Interviewer: The target is a bacterial MoaD/ThiS family protein, or possibly one domain of it. Its site spans a face of strands and nearby loops.

The target sequence is: MKVEVSLYGSLARYLPEGTQGRTVVLDCPDGATVEQVIDQLGIPKPYPTMLLVNGIHADPDTPLNEGDPLALFPPLAGGYNGVPMPKTADCDE

The starting minibinder, 90 residues long, is: SLSKKEKRNLRRAVRILKRVLREARKREGGKTIDYRTARKEIRKVMRYLRAAPKGSPARTAYYLLILALKSRSVNNLEDVIDYATKLLNQ

Here is the predicted structure of the unmutated complex.
């Protein structure tokens, strides 16, 4: 299974050698979860604050499908752990 | 995938954010945003992104923008622009 992973902020340091830009395509076992992909990249715990699959927030145990875009963002200053919603909460936060 | 309206609004947002990023890089050596000088532009971007349906990928760009603005980091703003551009290219 191939997964497209984009690493943002300081997480770009974990991109494989020779990567162009901030995106790499990884070969993963079928049914691999987000955390398994994070571990494959060598990213240490605690895991990134924002885990986005298809542009939507995902939990570490979320299974991935062939060609799913995964975006990882590091913890950002000033946010609450998990879901940083500074001024106005939408119903999904 | 994004609707036509979501794509239009996201393109408008990216265009404005690129302008804000260029200005910030010129004025402060490229590390920190003083977004008070770009307040009107940022409010416009927020309106475009908040118009996206809750739970949609385009609405996620709104949340990422909020986080980038709180950090005042030029690099975080650049990351939001890169992410939004990738959504447009899907």
């Amino acid at each position: 299974m191939k997964v497209e992973v984009s690493l943002y902020g300081s997480l770009a340091r974990y991109l494989p050698e020779g990567t162009q830009g901030r995106t790499v395509v990884l070969d993963c076992p079928d049914g691999a979860t987000v955390e398994q992909v994070i571990d494959q990249l060598g990213i240490p715990k605690p895991y990134p604050t924002m885990l986005l699959v298809n542009g939507i927030h995902a939990d570490p145990d979320t299974p991935l499908n062939e060609g799913d875009p995964l975006a990882l963002f590091p913890p950002l200053a000033g946010g609450y752990n998990g879901v940083p919603m500074p001024k106005t909460a939408d119903c999904d936060e | 995938s994004l609707s036509k309206k979501e794509k239009r609004n996201l393109r408008r947002a990216v265009r404005i954010l690129k302008r804000v990023l260029r200005e910030a890089r010129k004025r402060e050596g490229g590390k920190t945003i003083d977004y008070r000088t770009a307040r009107k532009e940022i409010r416009k971007v927020m309106r475009y992104l908040r118009a996206a349906p809750k739970g949609s990928p385009a609405r996620t760009a709104y949340y990422l923008l909020i986080l980038a603005l709180k950090s005042r980091s030029v690099n975080n703003l650049e990351d939001v622009i890169d992410y939004a551009t990738k959504l447009l290219n899907q």

How do they meet?

Designer: Binder helices 3 and 4 cover target M50, L52 and F73, with polar contacts around target Y8, G9 and R22. Every structure and binding effect we discuss is computed, not measured.

Interviewer: The first design edits the binder with L64V and K86L. L64, in helix 3, rests on target M50 and F73; K86, in helix 4, grazes target S6, Y8 and T23. Would you expect this to destabilise the complex?

Designer: Yes, it is likely much less stable, with no reliable pose. Valine may be too short for that hydrophobic patch, though either edit could be responsible.

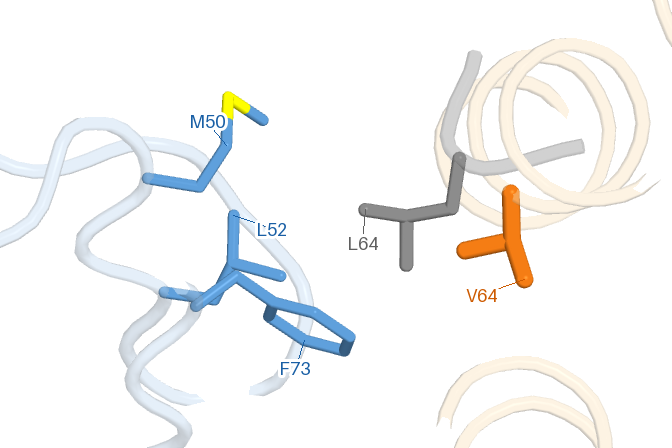
L64V is overlaid on the earlier pose near target M50, L52 and F73, with the old side chain gray, the new orange and the target blue. Only one of the repeated predictions is pictured each time, with dashes for its possible hydrogen bonds; the discussion ignores those that don't recur across predictions.

Interviewer: Next come Y83H and K86S. Besides that lysine, they replace a helix 4 tyrosine lying against target Y8, L52, A71 and F73. True or false: binding changes very little.

Designer: False; predicted binding deteriorates sharply, and placement becomes uncertain. The smaller, more polar histidine probably covers that surface poorly.

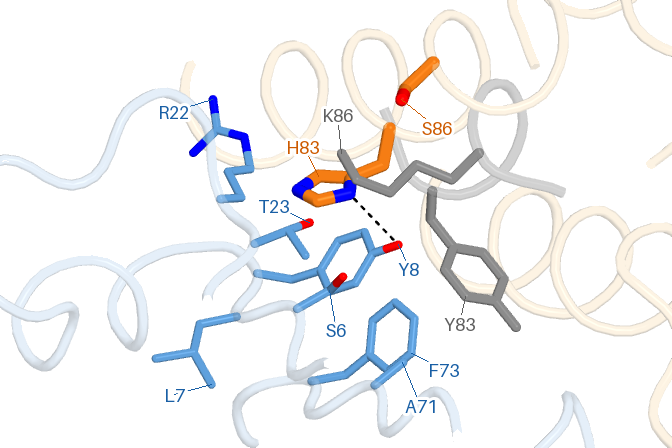
Y83H and K86S appear with target S6, Y8, A71 and F73.

Interviewer: In helix 3, R59 brushes target D90, while T60 contacts target L52 and hydrogen-bonds to the G55 backbone. Might R59M with T60I bind more poorly?

Designer: Yes, poorer binding is expected, without a dependable pose. Isoleucine lacks threonine's hydroxyl and methionine lacks arginine's charge; either loss could matter.

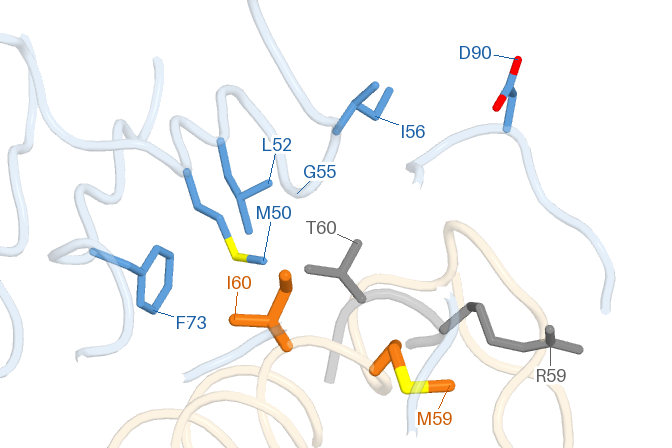
T60I and R59M are shown with target L52, G55 and D90.

Interviewer: Binder loop residue K54 touches target C91, and L64 sits on target M50 and F73. Is K54R with L64K likely to strengthen binding?

Designer: No, it probably weakens it greatly. No convincing arrangement emerges, plausibly because burying a charge among hydrophobic residues is costly.

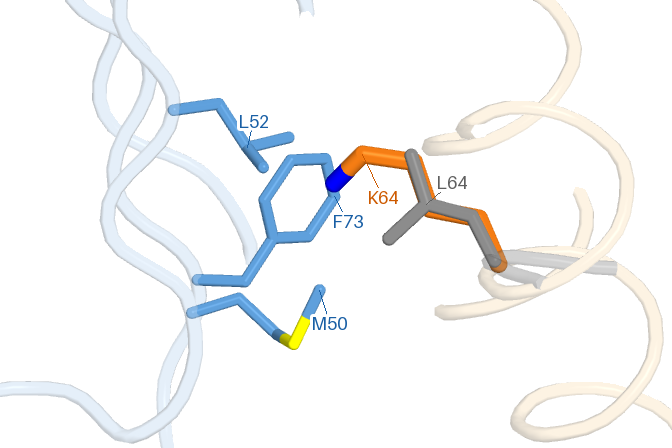
L64K is overlaid on the earlier pose beside target M50, L52 and F73.

Interviewer: L64M replaces the same leucine, alongside K40F at a helix 2 position without lasting target contact. Does this design lose affinity?

Designer: Yes, much predicted affinity is lost, and the pose is unresolved. Methionine is hydrophobic too, so leucine's branched shape may matter, although K40F confounds that reading.

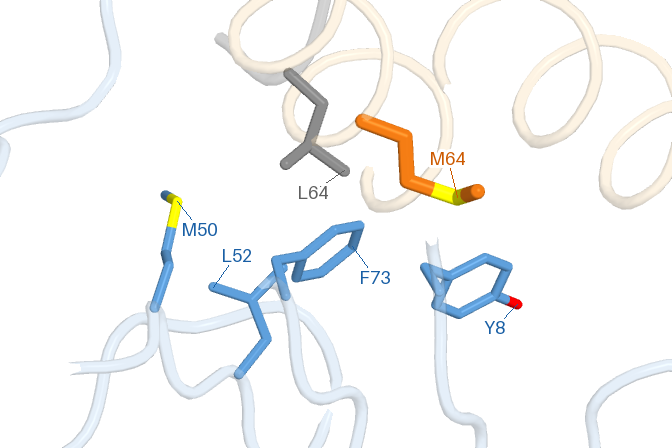
L64M is shown among target Y8, M50, L52 and F73.

Interviewer: In helix 3, Y63 leans on target M85, and L65 has no regular target partner. Would you expect Y63K with L65F to destabilise the complex?

Designer: No, it is likely stabilised, and this becomes the running best. The binder shifts, bringing its K70 onto target M85. Neither new residue holds a target contact, so the contacts leave the gain largely unexplained.

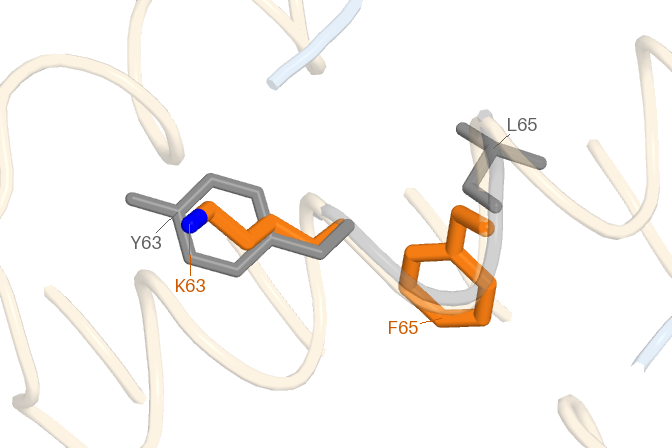
Y63K and L65F appear with the old binder overlaid on the new pose and no target residue close enough to draw.

Interviewer: Now V80M and D82H, in helix 4. V80 skims target F73 and L76; D82 touches and hydrogen-bonds to target Y8 and forms a salt bridge with target R22. True or false: compared with the running best, binding changes very little.

Designer: False; modelled binding deteriorates. In a shifted pose, M80 has no steady contact, and H82 keeps target Y8 but loses the salt bridge. Removing that negative charge may be the cost.

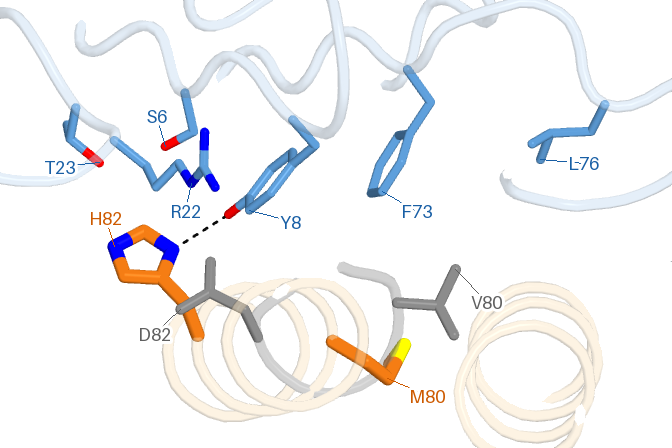
D82H and V80M appear with target Y8, R22, F73 and L76.

Interviewer: R39, in helix 2, just reaches target T88, and binder K86 lightly meets target S6, Y8, R22 and T23. Might R39E with K86S bind more poorly?

Designer: Yes, it should bind less well. E39 has no lasting partner, and S86 only grazes target Y8. The binder moves and its D82 loses the hydrogen bond to Y8, which may contribute.

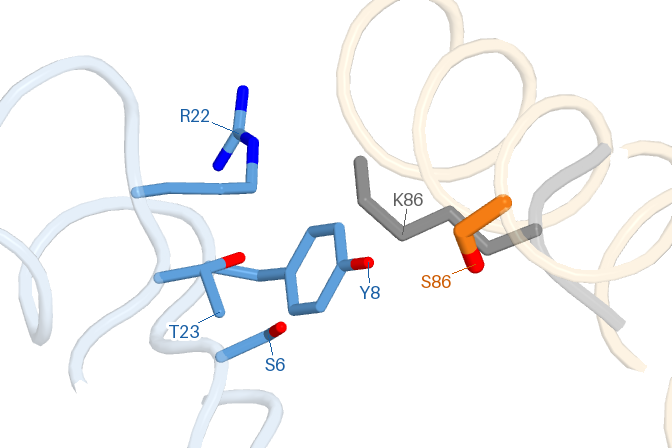
K86S is shown beside target S6, Y8, R22 and T23.

Interviewer: A13 in helix 1 and L49 in helix 2 both lack steady target contacts. Is A13V with L49K likely to strengthen binding?

Designer: Yes, likely, and both edits join the running best. Neither new residue steadily touches the target, but binder K86 gains a salt bridge with target E4 while binder D82 leaves target Y8. The benefit may be indirect.

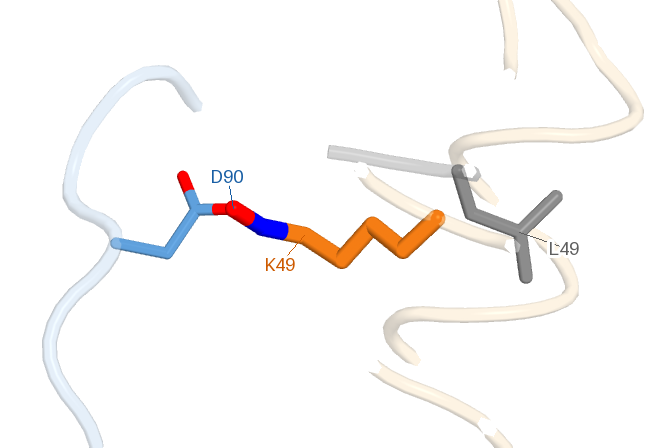
L49K is shown near target D90.

Interviewer: In helix 3, L64 covers target M50 and F73, and L67 meets target L76. Does L64Q with L67R lose affinity?

Designer: Yes, computed affinity falls steeply, with no trustworthy pose. Polar and charged replacements probably suit these greasy partners badly.

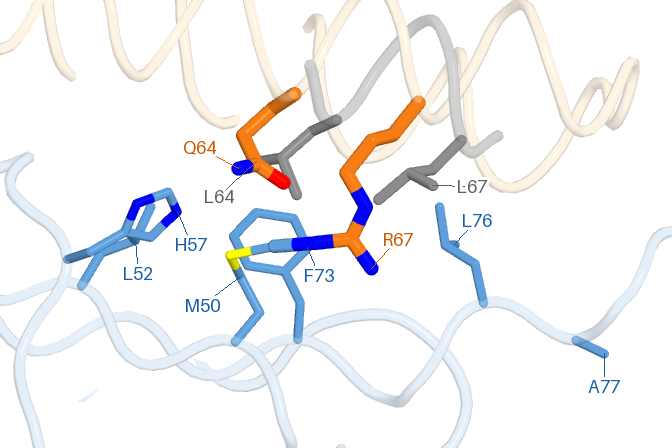
L67R and L64Q appear with target M50, F73 and L76.

Interviewer: Y35 and I42, in helix 2, both lie against target M85. Would you expect Y35E with I42M to destabilise the complex?

Designer: No, stability likely stays about the same, so neither edit is kept. E35 reaches target V83, and M42 meets target V83, M85 and P86. Extra contact along this stretch apparently brings little net benefit.

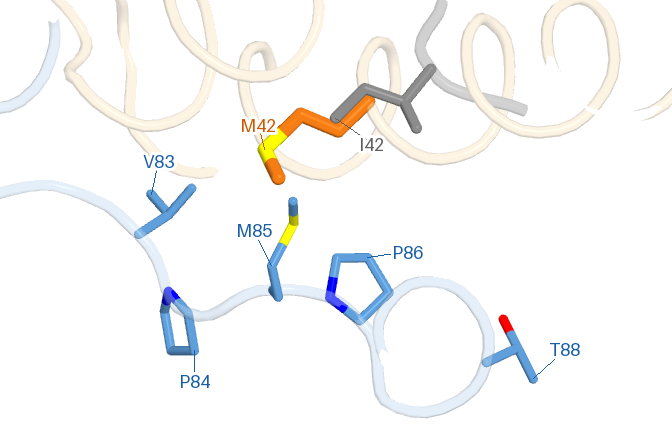
I42M is shown alongside target V83, M85 and P86.

Interviewer: Binder K54 currently has no steady partner, while D82 pairs with target R22. True or false: K54Y with D82P changes binding very little.

Designer: False; predicted binding deteriorates greatly. Y54 finds no partner, and P82 touches target R22 without the charge pairing. The pose shifts, separating binder D79 from target G9 and R22, and binder L67 from target L76. Proline probably distorts helix 4.

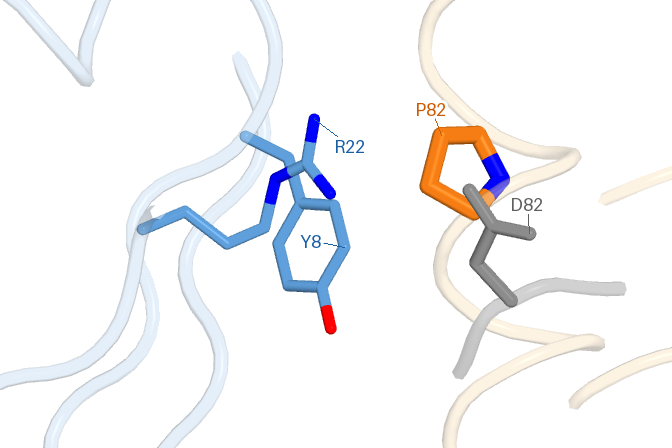
D82P appears beside target Y8 and R22.

Interviewer: Binder loop residue S56 has no persistent contact, and K63 forms a salt bridge with target E93. Might S56T with K63Y bind more poorly?

Designer: No; it should bind better, and becomes the running best. In a shifted pose, T56 brushes target I56, and the restored Y63 settles on target M50. Tyrosine may now extend the hydrophobic interface, whereas it met target M85 before its earlier removal. The threonine could also contribute.

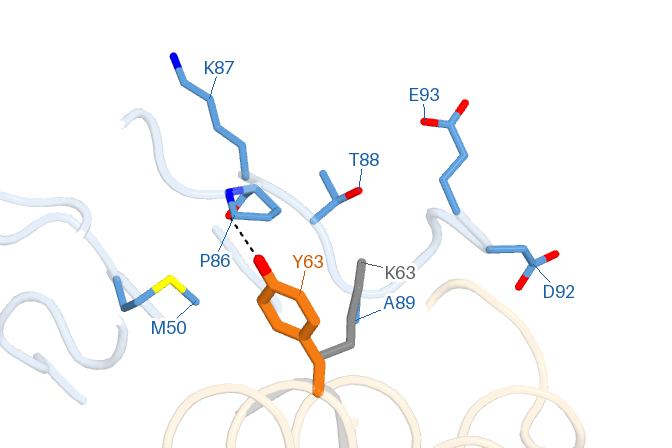
K63Y is shown with target M50, P86 and E93.

Interviewer: D79, in helix 4, hydrogen-bonds to the target's G9 backbone and pairs with its R22. R50, in helix 2, has no stable target contact. Is R50G with D79G likely to strengthen binding?

Designer: No, it probably weakens it severely. G50 remains unengaged, and G79 merely skims target Y8, G9 and F73. Losing the aspartate's polar links is a plausible cause, and glycines may also loosen both helices.

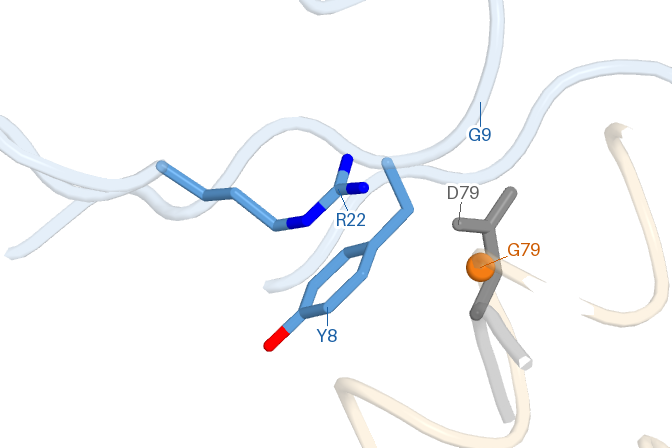
D79G appears near target Y8, G9 and R22.

Interviewer: Binder K49 now hydrogen-bonds to the backbone of target C91, and T56 lightly touches target I56. Does reverting both, with K49L and T56S, lose affinity?

Designer: Yes, a large loss is predicted. L49 loses that bond, S56 grazes target G55, and the binder shifts, breaking its N76 hydrogen bond to the backbone of target L76. At least one of the replaced residues seems to help position the binder.

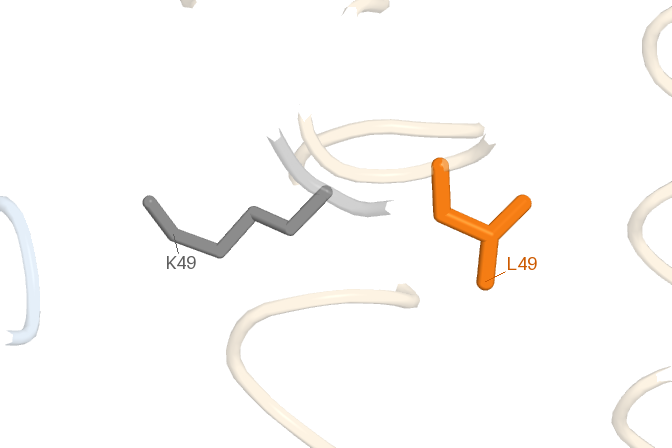
K49L appears with the old binder overlaid on the new pose and no target residue within drawing distance.

Interviewer: Binder L64 still rests on target M50 and F73, and K86 pairs with target E4. Would you expect L64F with K86N to destabilise the complex?

Designer: Yes, likely by a lot. F64 reaches target M50, L52, F73 and L76, but binder Y63 comes off M50, and N86 only brushes target Y8. Crowding by the ring, the missing salt bridge, or both could explain it.

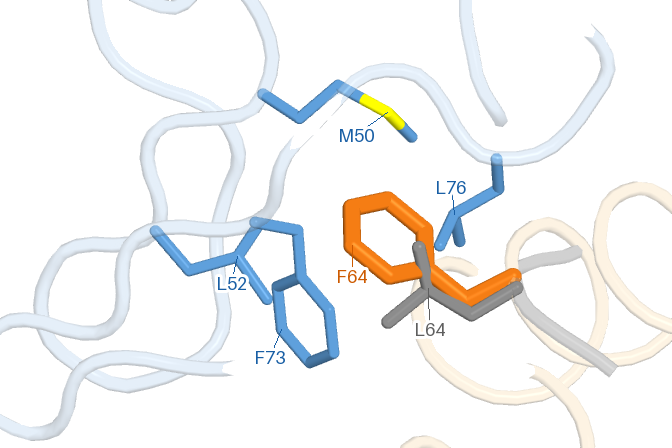
L64F is shown among target M50, L52, F73 and L76.

Interviewer: Y63K and K86S replace the binder's partners for target M50 and E4, respectively. True or false: binding changes very little.

Designer: False; it is expected to deteriorate. The pose moves, K63 meets target E93, and S86 skims target Y8. Since Y63K also appears in an earlier improvement, its effect may depend on context, or K86S may carry the loss.

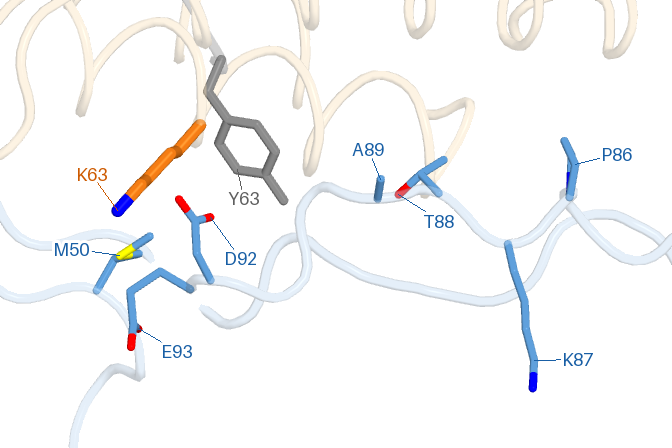
Y63K appears with target M50, P86 and E93.

Interviewer: Which design is best overall?

Designer: The one carrying A13V, L49K, S56T and L65F, with tyrosine restored at 63. It is predicted to bind far better than the start, with a confidently modelled interface.

Its sequence is: SLSKKEKRNLRRVVRILKRVLREARKREGGKTIDYRTARKEIRKVMRYKRAAPKGTPARTAYYLFILALKSRSVNNLEDVIDYATKLLNQ

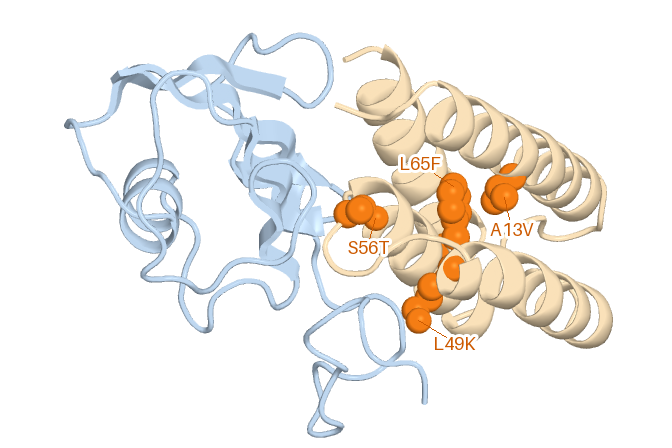
The final complex shows the target in pale blue and the binder in pale orange, with A13V, L49K, S56T and L65F as orange spheres.

Interviewer: What does this target want from a binder?

Designer: The predictions favor a hydrophobic centre: binder L64 on target M50 and F73, aromatic Y83 across target Y8, L52, A71 and F73, and L67 on target L76. Binder T60 and Y63 extend it over target L52 and M50.

Around it, they favor complementary charges, with binder D79 and D82 facing target R22, K86 facing target E4, and R59 facing target D92. Binder K49, R59, N76 and D79 also hydrogen-bond to the target's backbone. V13, T56 and F65 accompany gains despite little direct contact.

Because the edits come in pairs, individual credit stays uncertain. Still, the predictions argue against changing the size, shape or polarity of L64, making the centre more polar, removing the charges that face target R22 and E4, or putting proline or glycine into helix 4.